# Fitting a nanobody to a bacterial response regulator

A tyrosine sits in a loop of the target, a bacterial response regulator with a CheY-like receiver domain and a winged-helix DNA-binding domain. The starting nanobody gathers its framework, CDR2 and CDR3 around this residue.

Target sequence: MTYTIALVEDDEALRNNYAQALIRDGYQVNSYDSRAEASSAFASKLPDLAILDVMLHDEMEGGFELCRELRNLSPTLPIIFLTARNSDLDRVSGLRLGAWDYLTKDTTTLDFLPVRISALFKMLEAIAGTATRRDETVVVHGSLRIEEERKQIYWKDKQISLTLTEFWILTALVRRPGHVKSHDQLMAAANVVVTNNAIAAHVRRIREKFRETDPEFDAISAEYGMGYRWIER

Starting nanobody: EVQLVESGGGLVQPGGSLTLSCAASGFTFSDYEMAWYRQAPGKKRELVAGIMVLGDTGYMDSVKGRFTISRDNAKNSVYLQMNSLRAEDTAVYYCAAGLDLVRLLMDYWGQGTLVTVSS

Numbering runs sequentially along each chain, not by an antibody scheme. The tyrosine is target Y224, met by binder L47, G50, G58, L101, V102 and L104. On the target's helices, R96 forms a salt bridge with binder D31, while R207 and R211 pair with binder D56.

All structures and effects on binding here are computed, reflecting a model's judgment of the interface rather than any measurement. Each step edits the working design, the best so far, and is compared with it.

## Step 1: S30D

S30D is predicted to be beneficial and enters the working design. Neither serine nor aspartate at this CDR1 position keeps steady contact with the target, so the contacts do not explain the gain.

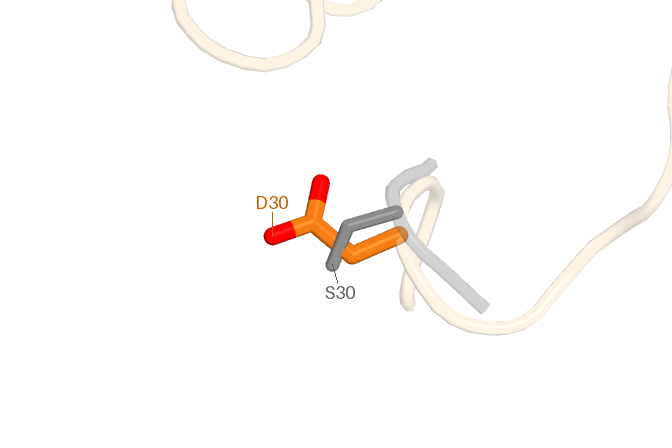
Close-up of S30D, old side chain gray and new one orange, with no target residue (blue in other close-ups) near enough to draw. The close-ups each come from a single predicted structure, whose polar contacts are dashed; the text counts only contacts that most of the models share.

## Step 2: L54Q, D56Q, L99I, D100M

Together, L54Q, D56Q, L99I and D100M bring a large predicted loss and are dropped. In the working design, CDR2's L54 and D56 lie along the target helix at R207, E208 and R211, while CDR3's L99 meets target D88, L89 and V92, and D100 meets target A200. The variant cannot be placed reliably. Removing the charge that pairs with R211 is one plausible cause.

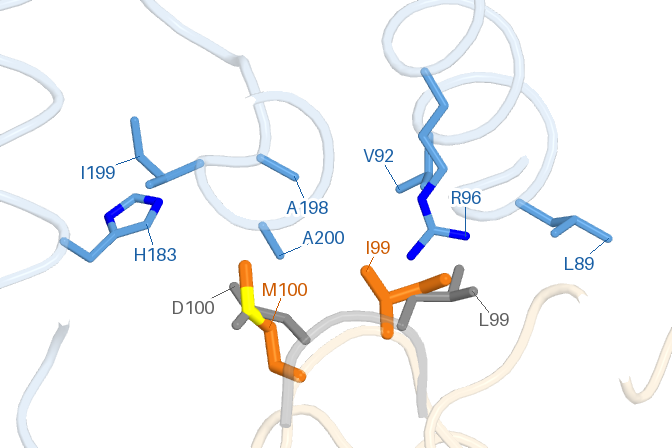
L99I and D100M laid onto the earlier pose, near target L89, V92, H183 and A200.

## Step 3: D56W, L99W, V102M, L104Y

With D56W, L99W, V102M and L104Y, predicted affinity falls steeply, and the working design stands. Binder V102 normally nestles against target Y224, G227 and Y228, with a backbone hydrogen bond to G225, and binder L104 flanks the same loop. The new binding mode is uncertain, but larger side chains may crowd this spot, and the acid at 56 is again missing.

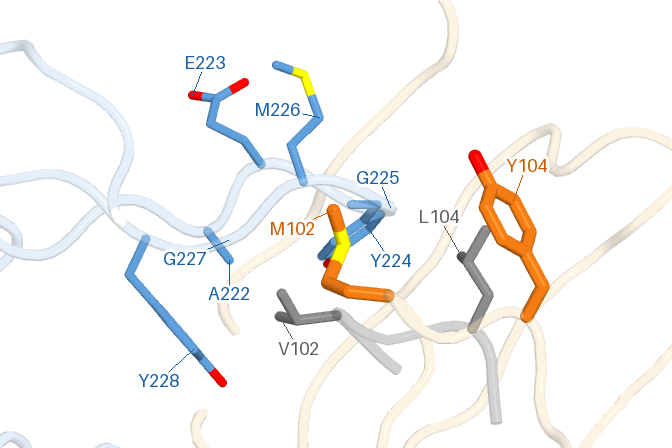
V102M and L104Y laid onto the earlier pose, beside target A222 through Y228.

## Step 4: D100W

D100W alone scores far below the working design and is discarded. The aspartate rests against target A200, whereas the tryptophan variant has no dependable placement. An indole may be too bulky here, or a poor substitute for a polar group.

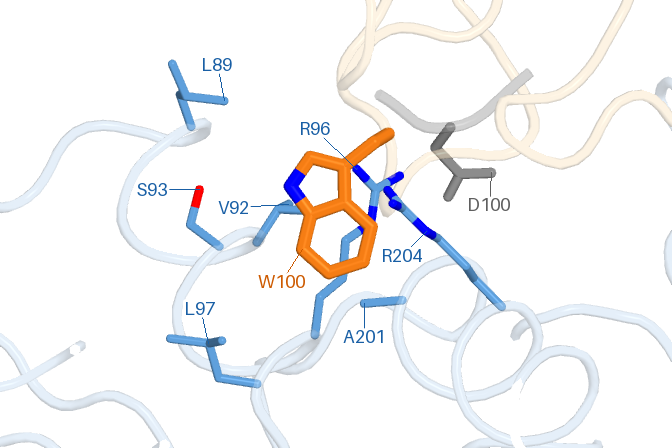
D100W laid onto the earlier pose, near target L89, V92, R96 and R204.

## Step 5: M52E

M52E yields a large predicted gain and is carried forward. The CDR2 methionine leans on target A222. Glutamate instead forms a salt bridge with target R207 and lies against Y224, hydrogen bonding to it. Elsewhere, binder D31 gains contact with target L89, and binder D100 eases away from A200.

The likely lesson is that a carboxylate here serves both the helix arginine and the loop tyrosine, offering polar interactions that methionine cannot match.

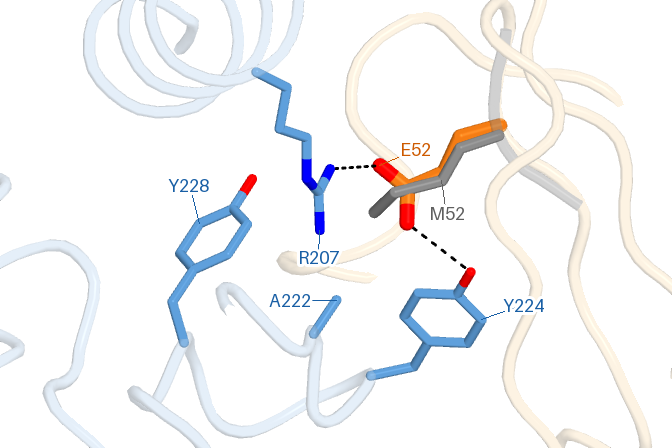
M52E among target R207, A222, Y224 and Y228.

## Step 6: G50F

The G50F variant is expected to be a much weaker binder and is set aside. This CDR2 glycine just grazes target Y224. With phenylalanine the complex is unresolved, perhaps because the new ring claims space the tyrosine needs.

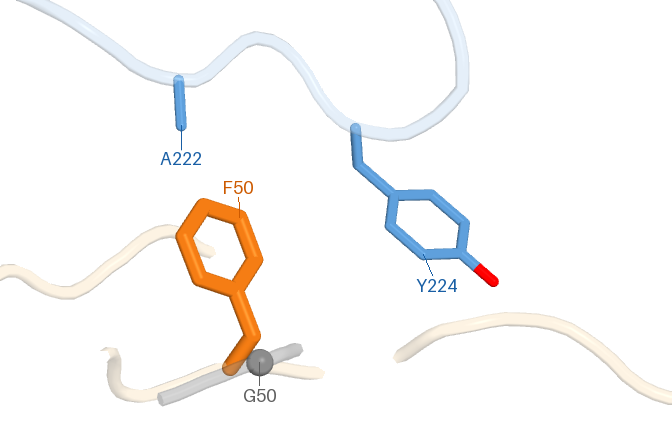
G50F beside target A222 and Y224.

## Step 7: D31L, E33D, L105N, M106F

The combination of D31L, E33D, L105N and M106F is predicted to be neutral and is not adopted. Binder D31 touches target L89 and has a backbone hydrogen bond with R96, whereas leucine lies against V92 and R96. New salt bridges join binder D33 to target R204 and binder D30 to R96, and binder D100 hydrogen bonds to target H183. In CDR3, position 105 loses a faint contact with target N197, and 106 stays clear of the interface. Added contacts need not add up to a better design.

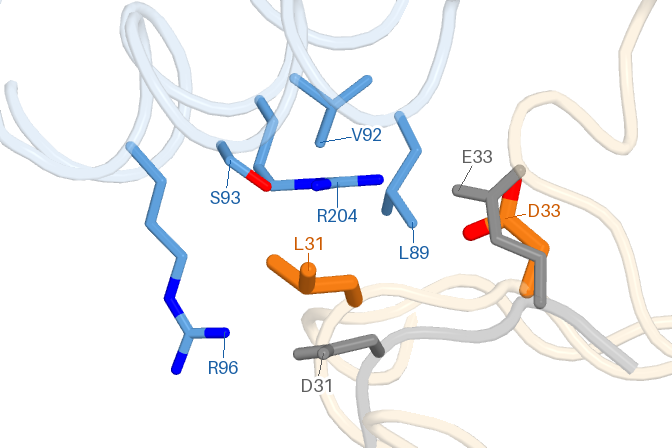
D31L and E33D near target L89, V92, R96 and R204.

## Step 8: D31E, L54K, G58L, V102I

D31E, L54K, G58L and V102I are predicted to be strongly deleterious as a set, and none is kept. No trustworthy complex emerges, so only the old contacts offer clues. Binder L54 lies against target R204 and E208, where lysine would add positive charge to an arginine-rich helix. Leucine at 58 may also disturb the glycine's backbone hydrogen bond with target Y224.

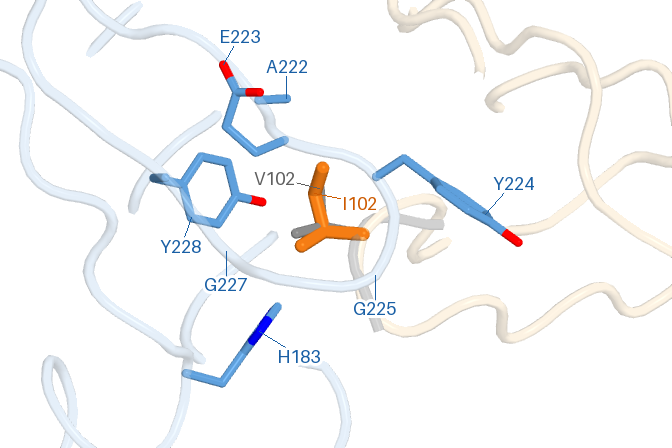
V102I with target H183, Y224, G225 and Y228.

## Step 9: G58W

Predicted affinity falls with G58W, so glycine stays. Tryptophan rests against target Y224, but the backbone hydrogen bond to that residue disappears. The added aromatic contact apparently does not repay the lost bond.

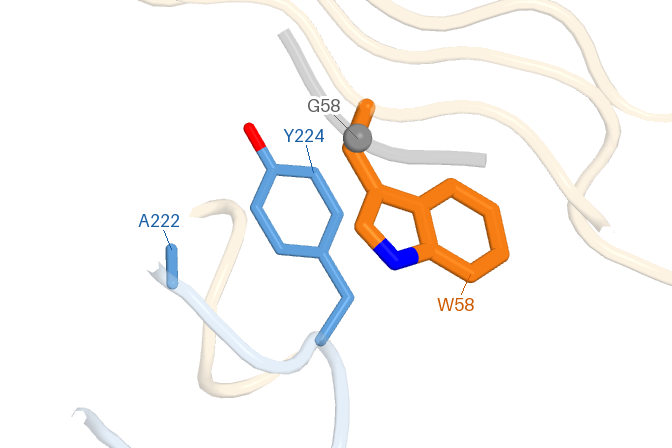
G58W next to target A222 and Y224.

## Step 10: G50K, E52W, T57V, R103T

A variant carrying G50K, E52W, T57V and R103T scores far below the working design and is dropped. Its position on the target is uncertain. It removes the glutamate linking target R207 and Y224 and again puts a side chain at binder position 50, either of which might suffice. Binder T57, which skims Y224, and R103, which meets target H183, cannot be judged separately.

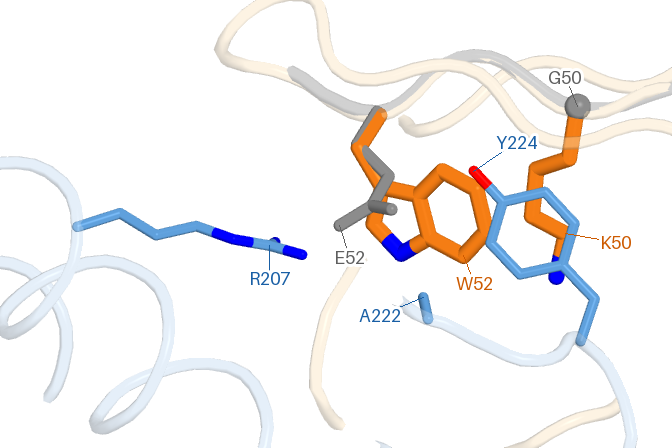
E52W and G50K laid onto the earlier pose, with target R207, A222 and Y224.

## Step 11: T57M, G58V, L99W, D100F

T57M, G58V, L99W and D100F produce a large predicted loss, leaving the working design unchanged. The new contacts cannot be read reliably. The set replaces the glycine bonded to target Y224 and puts large rings where binder L99 meets target D88, L89 and V92 and binder D100 brushes N197 and A200. Crowding is a reasonable guess.

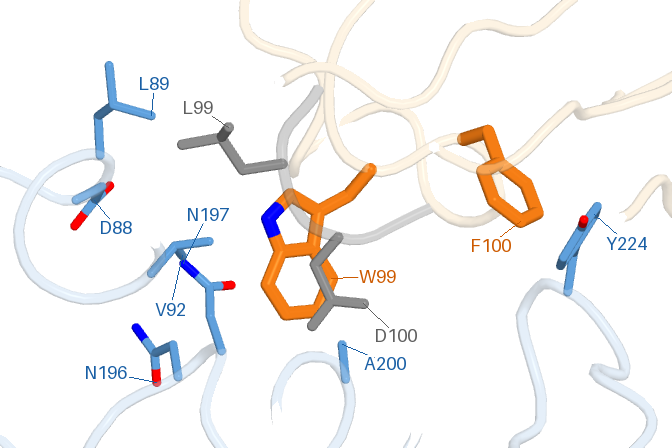
L99W and D100F laid onto the earlier pose, near target D88, L89, V92, N197 and A200.

## Step 12: D31L, V102P, M106F, D107K

With D31L, V102P, M106F and D107K, the nanobody is expected to be a weaker binder, and the edits are discarded. Proline at 102 retains the backbone bond to target G225 but exchanges contact with G227 for A222. Leucine at 31 keeps target L89 and loses the bond with R96, while binder F106 makes no lasting contact. A new salt bridge from binder K107 to target D88 does not rescue the set.

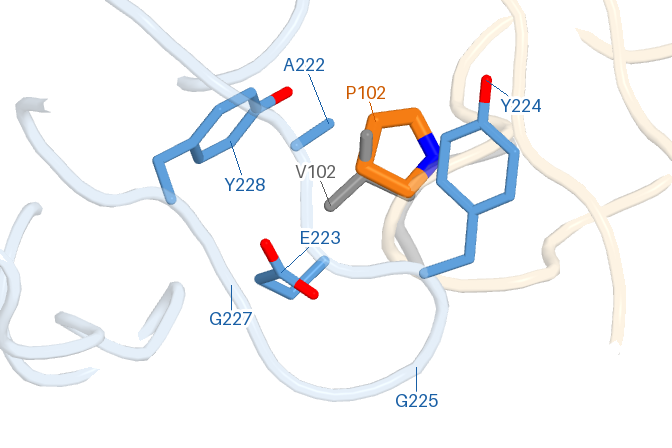
V102P against target A222, Y224, G225 and Y228.

## Step 13: G50L

G50L sends predicted affinity sharply down and is not retained. Leucine touches target Y224 more fully than glycine does, but that tyrosine loses its contact with binder L47 and its hydrogen bond with G58. Binder L99 also parts from target L89, and new salt bridges to target R96 and R204 fail to compensate. As with G50F, a side chain here seems to spoil the tyrosine's seat.

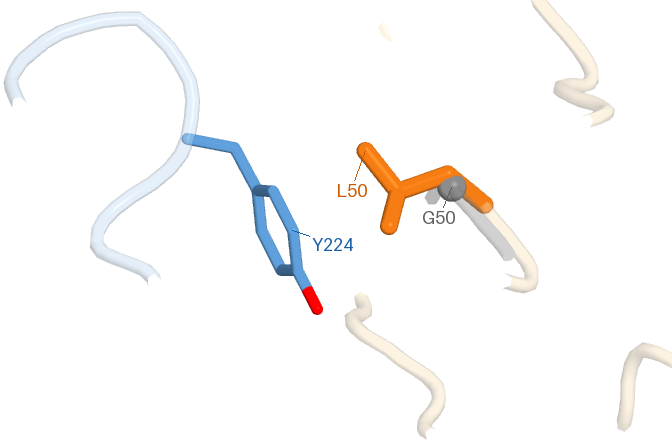
G50L beside target Y224.

## Step 14: D31N, G50A, V53Y, V102L

For D31N, G50A, V53Y and V102L, the result is a large predicted loss, and the working design stands. Asparagine preserves the contacts at 31, binder Y53 presses more closely on target R96 and R204, and binder L102 leaves target Y224 for H183 and I199. Alanine at 50 meets Y224, and the bond from binder G58 vanishes again. Even a methyl group may be too much, though the accompanying edits prevent a firm verdict.

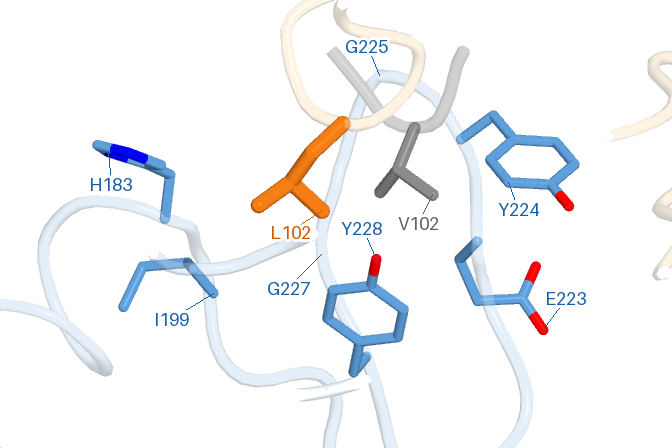
V102L among target H183, I199, Y224, G227 and Y228.

## Step 15: G58V, V102P, R103L, L105D

Combining G58V, V102P, R103L and L105D is predicted to be highly deleterious, so all are dropped. The variant finds no convincing fit. Binder G58 and V102 both hold the target's tyrosine loop, and altering them together may undo that grip, although the changes near target H183 and N197 could also contribute.

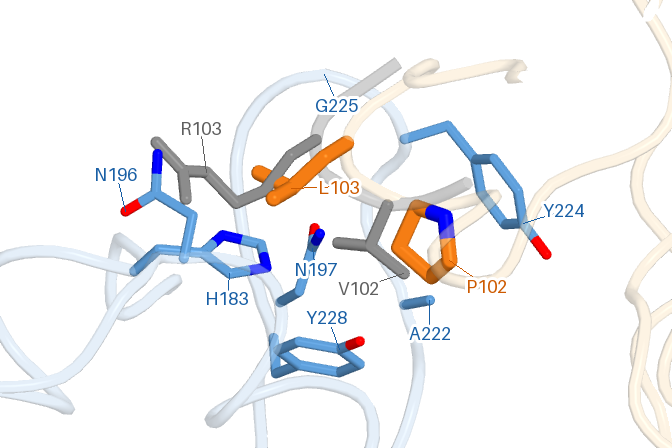
V102P and R103L near target H183, N197, Y224 and Y228.

## Step 16: E33D, T57H, R103G, L105N

With E33D, T57H, R103G and L105N, predicted affinity rises, and all are kept. The new residues do little directly: binder D33 has no steady partner, H57 skims target Y224, and N105 brushes target N196 and N197. Glycine at 103 retains only a trace of the arginine's contact with target H183.

The unedited binder D100, however, now hydrogen bonds to H183 and settles against N197. Removing the arginine may give it room, but the same bond appears in neutral step 7, so neither that bond nor any single edit can take the credit.

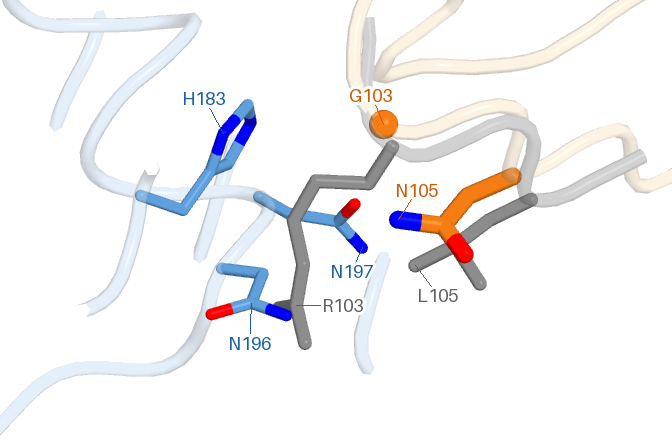
R103G and L105N with target H183, N196 and N197.

## The resulting design

The best design overall carries S30D, E33D, M52E, T57H, R103G and L105N. It scores far above the start, and its interface is modelled with confidence.

Final nanobody: EVQLVESGGGLVQPGGSLTLSCAASGFTFDDYDMAWYRQAPGKKRELVAGIEVLGDHGYMDSVKGRFTISRDNAKNSVYLQMNSLRAEDTAVYYCAAGLDLVGLNMDYWGQGTLVTVSS

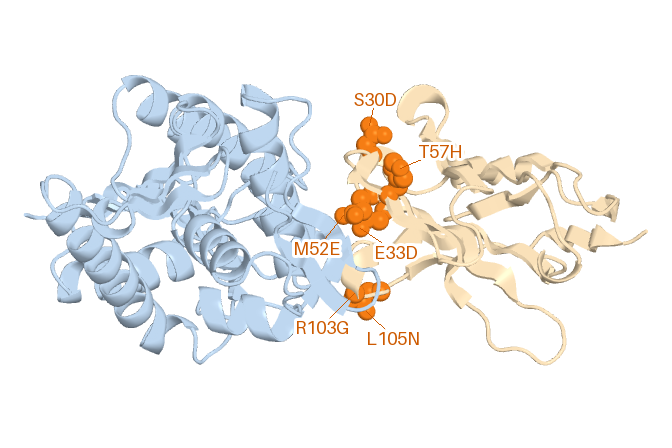
The whole final complex, target pale blue and binder pale orange, with side chains that differ from the start as orange spheres.

## What this target wants from a binder

The predictions favor an uncrowded seat for target Y224, lined by binder L47, L101, V102 and L104, with glycine at 50 and 58. Valine is the safest choice at 102, where the backbone bonds to target G225, although its replacements are tested only alongside other edits.

Facing target R207 and R211, the predictions favor acids. Glutamate at binder position 52 has the clearest support, and aspartate at 56 supplies further salt bridges. Aliphatic V53, L54 and L99 of the binder cover the target's helices, D31 hydrogen bonds with target R96, and a small polar D100 suits target H183 and N197.

The changes to avoid, by these predictions, are adding a side chain at binder position 50 or 58, placing a bulky hydrophobic residue at 100, and, on less direct evidence, giving up the acid at 56.